# Design review: a minibinder for ribose 5-phosphate isomerase B

The starting design is an 81-residue helical minibinder that rests its third and fourth helices against ribose 5-phosphate isomerase B from Myxococcota. None of these binders has been made or tested, so all structures and binding effects are predictions.

Target sequence (possibly one domain of the protein): MTDKKLSETLALGADHGGFRLKNLIKGELVARGYTVVDLGTNDEASVDYPDYGHEAAKGIVAGTFSRAILVCGTGVGMAIAANRHPGVRAVNCSDTFTARMSRSHNASNVLALGERVVGPSLAMDIVDAWLGSEPSTDPRHVRRVAKLEPS

Starting binder: SELDRLERELENATEAERAEIYEQLSRILRREGLSDAELRTIARIAALIVAESSQSSSEQSKRNEADAFALYKRAQEALDQ

Folding the sequences together gives this model.
Amino acid sequence: MTDKKLSETLALGADHGGFRLKNLIKGELVARGYTVVDLGTNDEASVDYPDYGHEAAKGIVAGTFSRAILVCGTGVGMAIAANRHPGVRAVNCSDTFTARMSRSHNASNVLALGERVVGPSLAMDIVDAWLGSEPSTDPRHVRRVAKLEPS
Amino acid sequence: SELDRLERELENATEAERAEIYEQLSRILRREGLSDAELRTIARIAALIVAESSQSSSEQSKRNEADAFALYKRAQEALDQ
Repeated sequence: MTDKKLSETLALGADHGGFRLKNLIKGELVARGYTVVDLGTNDEASVDYPDYGHEAAKGIVAGTFSRAILVCGTGVGMAIAANRHPGVRAVNCSDTFTARMSRSHNASNVLALGERVVGPSLAMDIVDAWLGSEPSTDPRHVRRVAKLEPS
Repeated sequence: SELDRLERELENATEAERAEIYEQLSRILRREGLSDAELRTIARIAALIVAESSQSSSEQSKRNEADAFALYKRAQEALDQ
């Protein structure tokens, strides 16, 4: 075995309002060697963003994907849709600090971005901050994250 | 297991080998009585074929990607039921 670096699979998804930014992110992540599955959409034909949010979230619950990046016009709807799924922790971020902290403190596994909110350079900074951060093992954060699931 | 073997074979698979792994997964998915764990493994292997195939622009890799994506969707749909 000459290369064993396929340790996580990232999903990318977008509606018609976010597919251009999704495709830019896809190109950058593939160039950097990430394992990426593109769920669509890939053109301007109108689609319903919850379909993509639900598909990504279901893949995370099933263990098919470790994390997902979802793009729509604002990112808000994608986060709402993904958060309907137990074990999915989606965050809508417009800055690098919240993206990083959402990983370290909240163990976020879905990053939602708005193509109408962030430009491509900022989007990649946010993605890099989010991908480069790991969940804390501090018992405080582990306990709080566990409490996100309704009892 | 049969699925564990296929997952290991994928790690250094050529384009032709990915197509053969797809064919075996497709045959397995048509069986009755698959457990959720088996369906999750099929979905994971299919998703990996998609990701690896998307890194090449060859016609074989494009076919592999499209076929594996459809298989991933079928496995995921079965899990939803």

From binder helix 3, R40 lies against target A62, while V50 and A51 meet strand residue V37 and loop residue T35. From helix 4, F69 covers target L39, and Y72 sits against L39, T64 and F65 while hydrogen-bonding to E55. Binder K73 forms a salt bridge with E55, and Q76 and D80 meet target K58, the latter through another salt bridge.

## 1. Q76E

Binder Q76, in helix 4, leans on target K58. What Q76E does, basically, is sharply reduce predicted binding, and the mutant has no reliable pose. An acid beside a lysine looks attractive, but this position may suit packing better than charge.

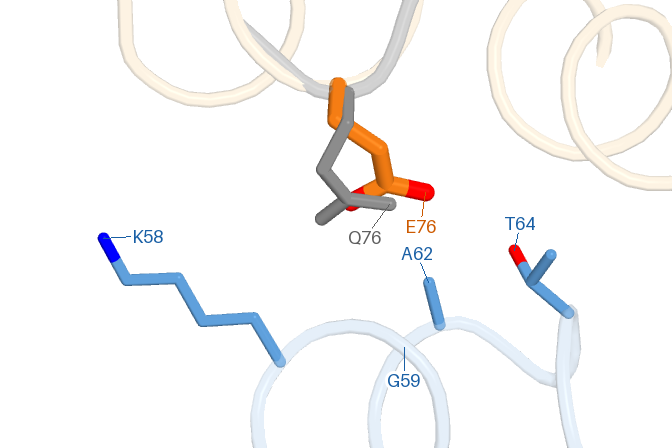
Q76E overlaid on the earlier pose near target K58, G59, A62 and T64, with the old side chain gray, the new one orange and target residues blue. Here and below, any dashes link polar atoms that lie close in one sampled model; the description keeps to bonds found in a majority of the models.

## 2. Y72W

Binder Y72 contacts target L39, T64 and F65 and hydrogen-bonds to E55. The predicted binding outcome for Y72W, against the best design so far, is a large loss. No dependable placement emerges. Tryptophan is bulkier and lacks the hydroxyl, and may not fit among the present neighbors.

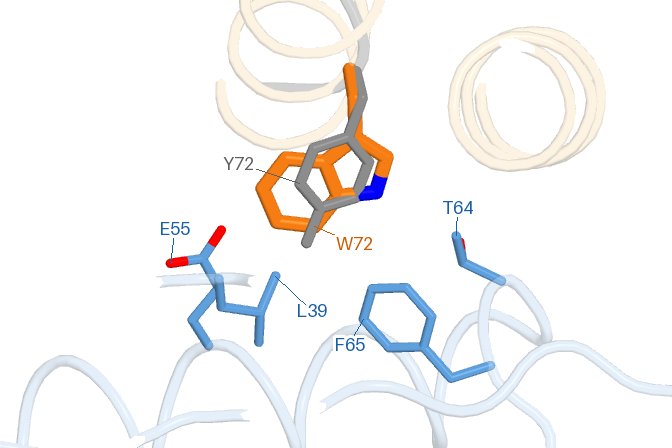
Y72W overlaid on the earlier pose, with target L39, E55, T64 and F65.

## 3. R44Y+A47Y+Y72R

In binder helix 3, R44 grazes target G63 and T64, and A47 grazes V37, T64 and F65. Y72 fills the adjoining hydrophobic patch. Under R44Y+A47Y+Y72R, predicted affinity goes down steeply, and the pose becomes uncertain. Crowding at 47 or replacing the ring at 72 with a charge could each be responsible.

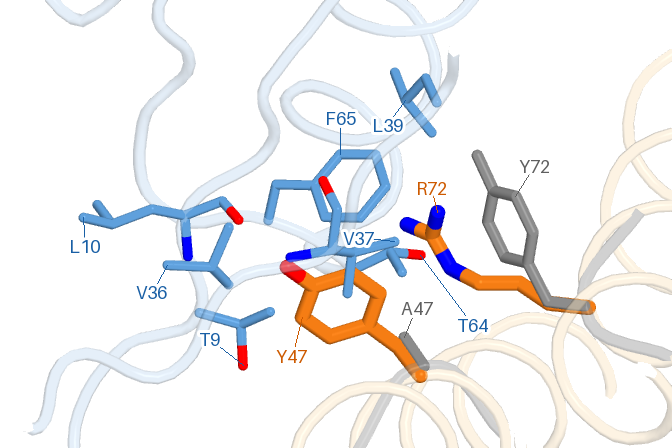
Y72R and A47Y overlaid on the earlier pose, with target T9, L10, V36, V37, L39, T64 and F65.

## 4. V50F+Q76E+D80V

Binder V50 rests on target V37, while Q76 and D80 contact K58. What V50F+Q76E+D80V does is greatly weaken modelled binding, leaving no credible complex. Q76E already has that effect alone, so little can be learned about the larger residue at 50 or the removed acid at 80.

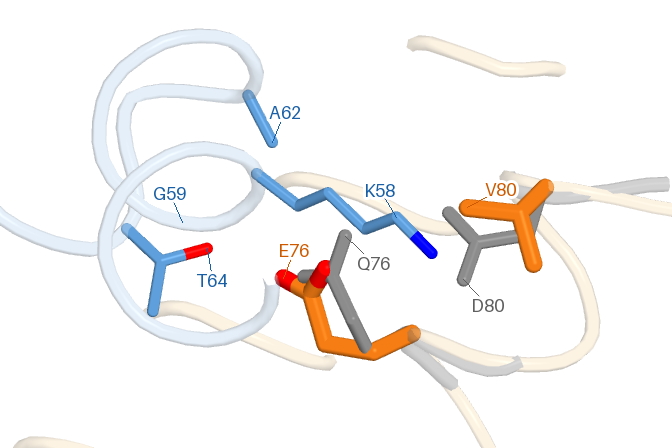
Q76E and D80V overlaid on the earlier pose, with target K58, G59, A62 and T64.

## 5. F69H+K73R+Q76W

Along binder helix 4, F69, K73 and Q76 meet target L39, E55 and K58, respectively. The computed outcome for F69H+K73R+Q76W is a heavy loss against the best design so far. The mutant finds no settled position. Histidine may be too polar for L39, or tryptophan too large at 76, but neither is isolated.

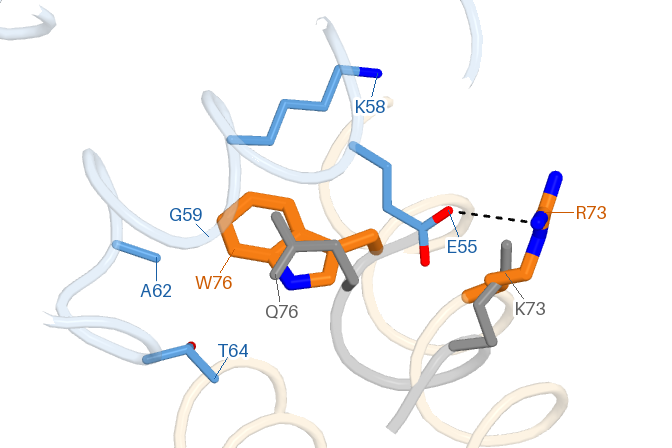
Q76W and K73R, with target E55, K58, G59, A62 and T64.

## 6. N12Q+Q76W+D80N

Binder N12 is a loop residue with no lasting target contact, while Q76 and D80 both touch target K58. Under N12Q+Q76W+D80N, expected affinity falls a long way, with no trustworthy pose. Adding bulk near K58 while neutralizing its salt-bridge partner is a plausible cause.

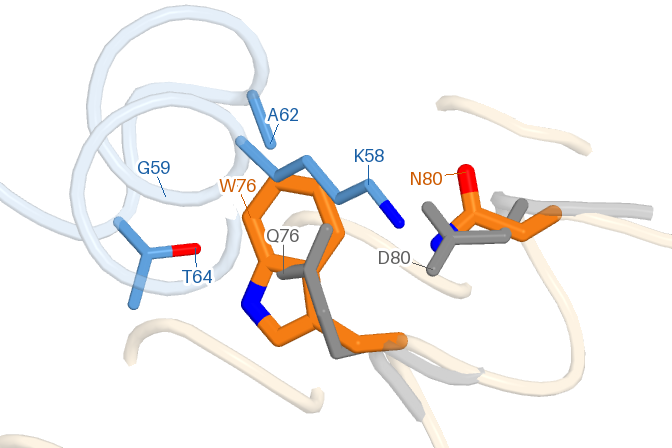
Q76W and D80N overlaid on the earlier pose, with target K58, G59, A62 and T64.

## 7. L48E+Q55S+D80E

In binder helix 3, L48 brushes target T9 and T35, and Q55 brushes V30 and Y34. Binder D80 pairs with target K58. What L48E+Q55S+D80E does is cut predicted binding severely, and the placement is unresolved. D80E preserves the charge, so the acid replacing a hydrophobic residue at 48 is a likelier suspect, though unproven.

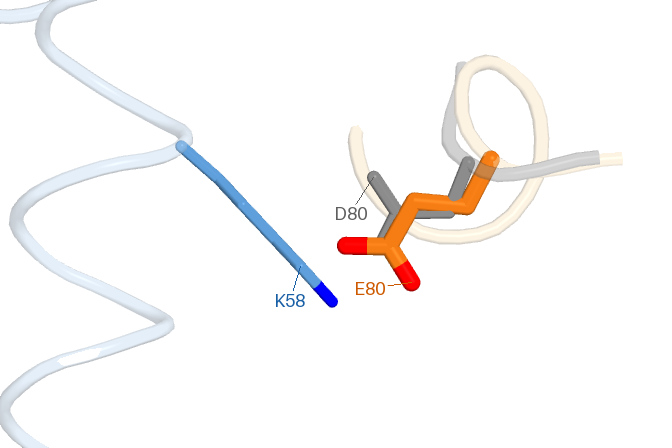
D80E overlaid on the earlier pose, with target K58.

## 8. A43Y+F69L+Y72F

Binder A43, in helix 3, just reaches target T64, while F69 and Y72 share L39. The predicted outcome for A43Y+F69L+Y72F, relative to the best design so far, is a large loss. No convincing complex forms. Phenylalanine cannot make Y72's hydrogen bond and tyrosine may crowd position 43, but the three effects cannot be separated.

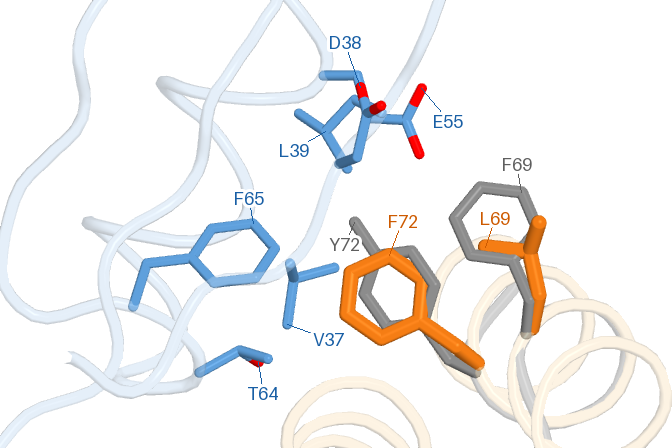
Y72F and F69L overlaid on the earlier pose, with target V37, D38, L39, E55, T64 and F65.

## 9. D67N

Binder D67 lies in helix 4 and makes no persistent contact with the target. Under D67N, predicted affinity goes up, and this mutant becomes the best design so far. N67 also stays clear of the target, so contacts do not explain the gain. Removing a negative charge may help indirectly.

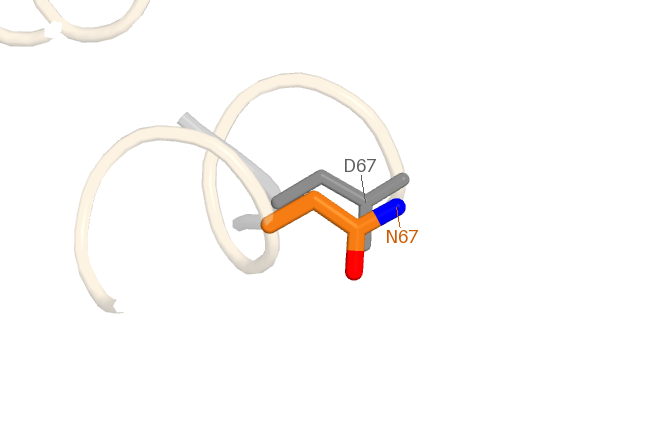
D67N, with no target residue near enough to draw.

## 10. Y72W

With N67 in place, binder Y72 lies against target L39, E55, T64 and F65 and still hydrogen-bonds to E55. What Y72W does here is strongly reduce computed binding, again leaving the pose in doubt. N67 apparently does not help the larger ring fit.

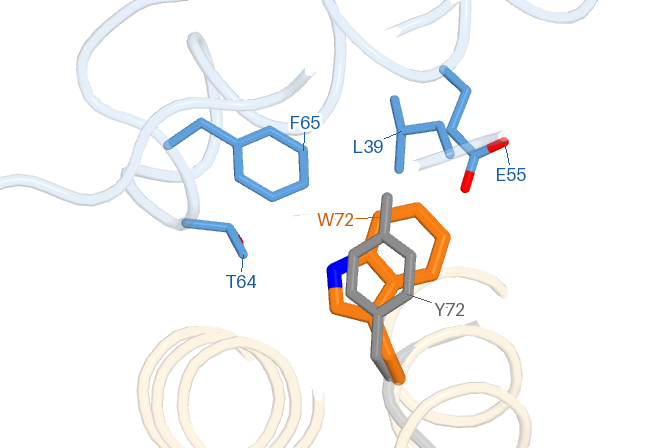
Y72W overlaid on the earlier pose, with target L39, E55, T64 and F65.

## 11. D36S

Binder D36, in helix 3, has no sustained target contact. The predicted outcome for D36S, compared with the best design so far, is a wash, and the substitution is not kept. S36 makes no steady contact either. Removing an acid evidently does not help everywhere.

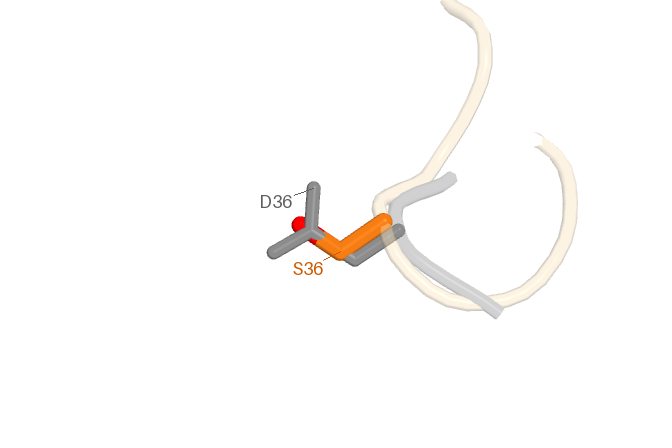
D36S, with no target residue within drawing range.

## 12. K73R

Binder K73 lies against target E55 and forms a salt bridge with it. Under K73R, modelled affinity rises, and the substitution joins N67 in the best design so far. R73 keeps the salt bridge with less packing against E55, and binder V50 regains its contact with target V37. Arginine's broad guanidinium group may hold the carboxylate in a way that seats the binder better. This suggests that K73R was not the main problem in mutant 5.

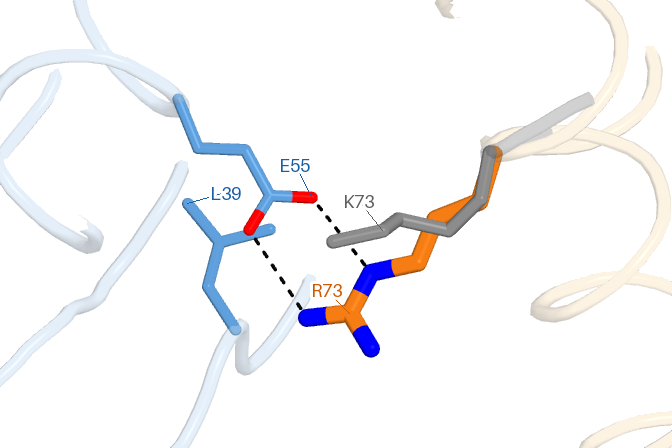
K73R, with target L39 and E55.

## 13. L48Q

Binder L48 has only glancing contact with target T9 and T35. What L48Q does is markedly lower predicted binding. Q48 still skims T9 but loses T35, a small change for so large an effect. Leucine may support the binder's own packing, which would also fit the loss in mutant 7.

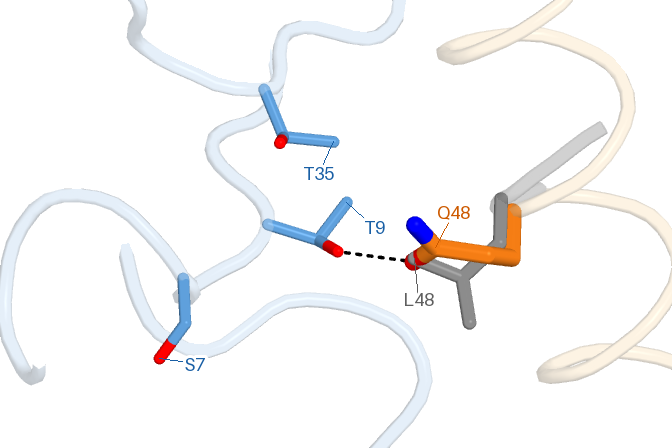
L48Q, with target S7, T9 and T35.

## 14. A47M

Binder A47 lightly touches target V37, T64 and F65. The expected binding outcome for A47M is a steep loss against the best design so far, with no reliable docking position. Together with the tyrosine in mutant 3, this suggests there is room only for a small side chain.

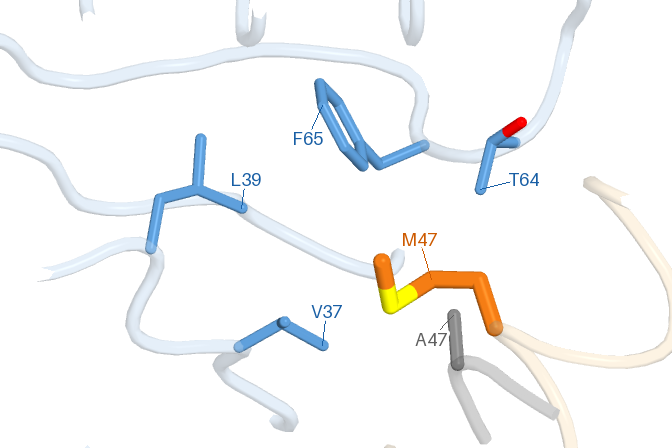
A47M, with target V37, L39, T64 and F65.

## 15. F69L+Y72W+Q76I

Binder F69 covers target L39, and Y72 occupies the patch beside it, hydrogen-bonded to E55. Q76 now only skims target K58, G59, A62 and T64. Under F69L+Y72W+Q76I, predicted affinity goes up, and all three substitutions enter the best design so far.

W72 retains contact with target L39, E55, T64 and F65, adds G59, and hydrogen-bonds to T64 instead of E55. I76 presses against K58, while L69 only grazes D38 and L39. Binder R73 gains packing against target E55, and binder A51 loses its contact with T35.

Tryptophan alone caused large predicted losses twice, so context seems to matter. Positions 69 and 76 flank it by one helical turn each, and their new side chains may make room for the ring. R73 is also new since those attempts, and no single substitution can take the credit.

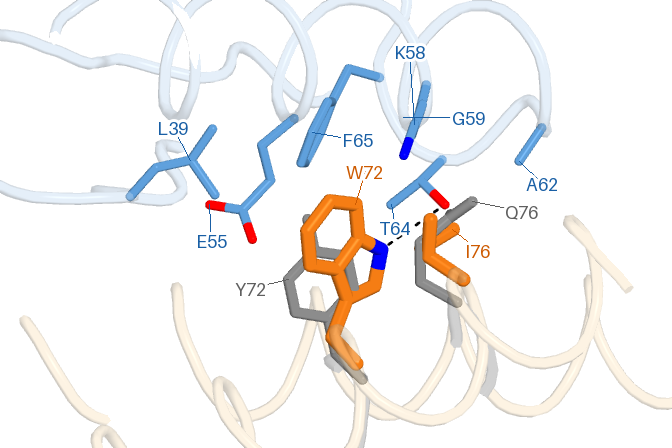
Y72W and Q76I, with target L39, E55, K58, G59, A62, T64 and F65.

## 16. V50P+L69I+I76M

Binder V50 sits on target V37, L69 brushes D38 and L39, and I76 meets K58. What V50P+L69I+I76M does is reduce predicted binding drastically. The pose shifts: P50 loses steady contact, I69 skims V37 and D38, and M76 lies against K58 and A62. Proline lacks a backbone NH and may distort helix 3, although the other substitutions could contribute.

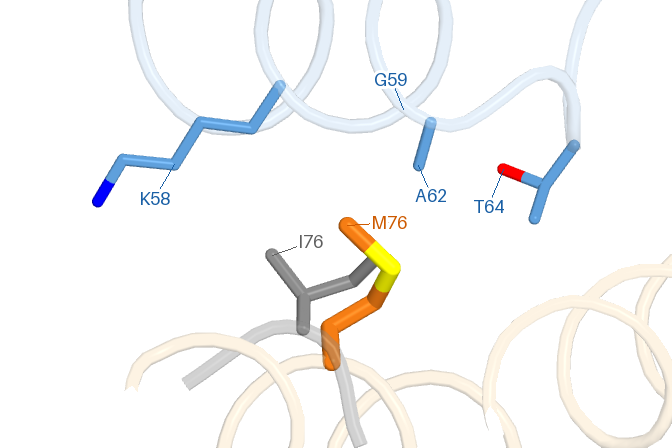
I76M, with target K58, G59, A62 and T64.

## The resulting design

The overall best is mutant 15, carrying D67N+F69L+Y72W+K73R+Q76I. It is predicted to bind far better than the starting design, and its interface is modelled with confidence.

Final binder: SELDRLERELENATEAERAEIYEQLSRILRREGLSDAELRTIARIAALIVAESSQSSSEQSKRNEANALALWRRAIEALDQ

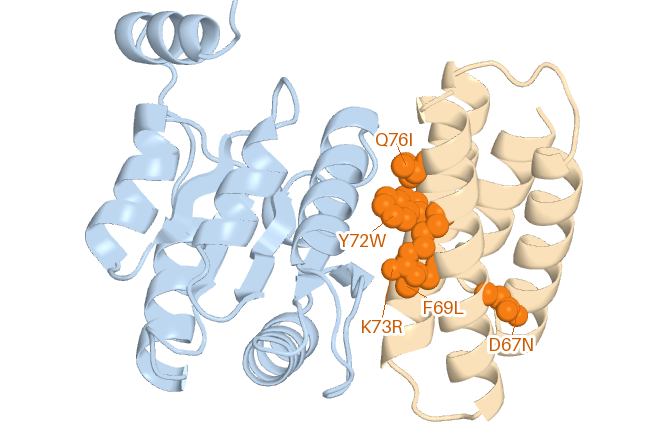
The whole final complex, with the target pale blue, the binder pale orange and side chains that differ from the start as orange spheres.

## What this target wants

The predictions favor an interface centered on binder helix 4. Position 72 suits an aromatic side chain that can donate a hydrogen bond while filling the patch around target L39, G59, T64 and F65. Tryptophan is favored only in the company of L69, R73 and I76. Arginine at 73 pairs with target E55 and, in the final design, hydrogen-bonds to the backbone of L39. Target K58 is served by a compact hydrophobic residue at 76 and an aspartate at 80.

On helix 3, the models favor keeping valine at 50 against target V37, and binder Q55 rests on target V30. They also favor a small residue at 47, leucine at 48 and, away from the interface, asparagine over aspartate at 67.

The clearest things to avoid are glutamate at 76, bulk at 47, a polar residue at 48 and tryptophan at 72 with its original neighbors. Tryptophan at 76 and proline at 50 are also suspect, though each appears only in combination with other substitutions.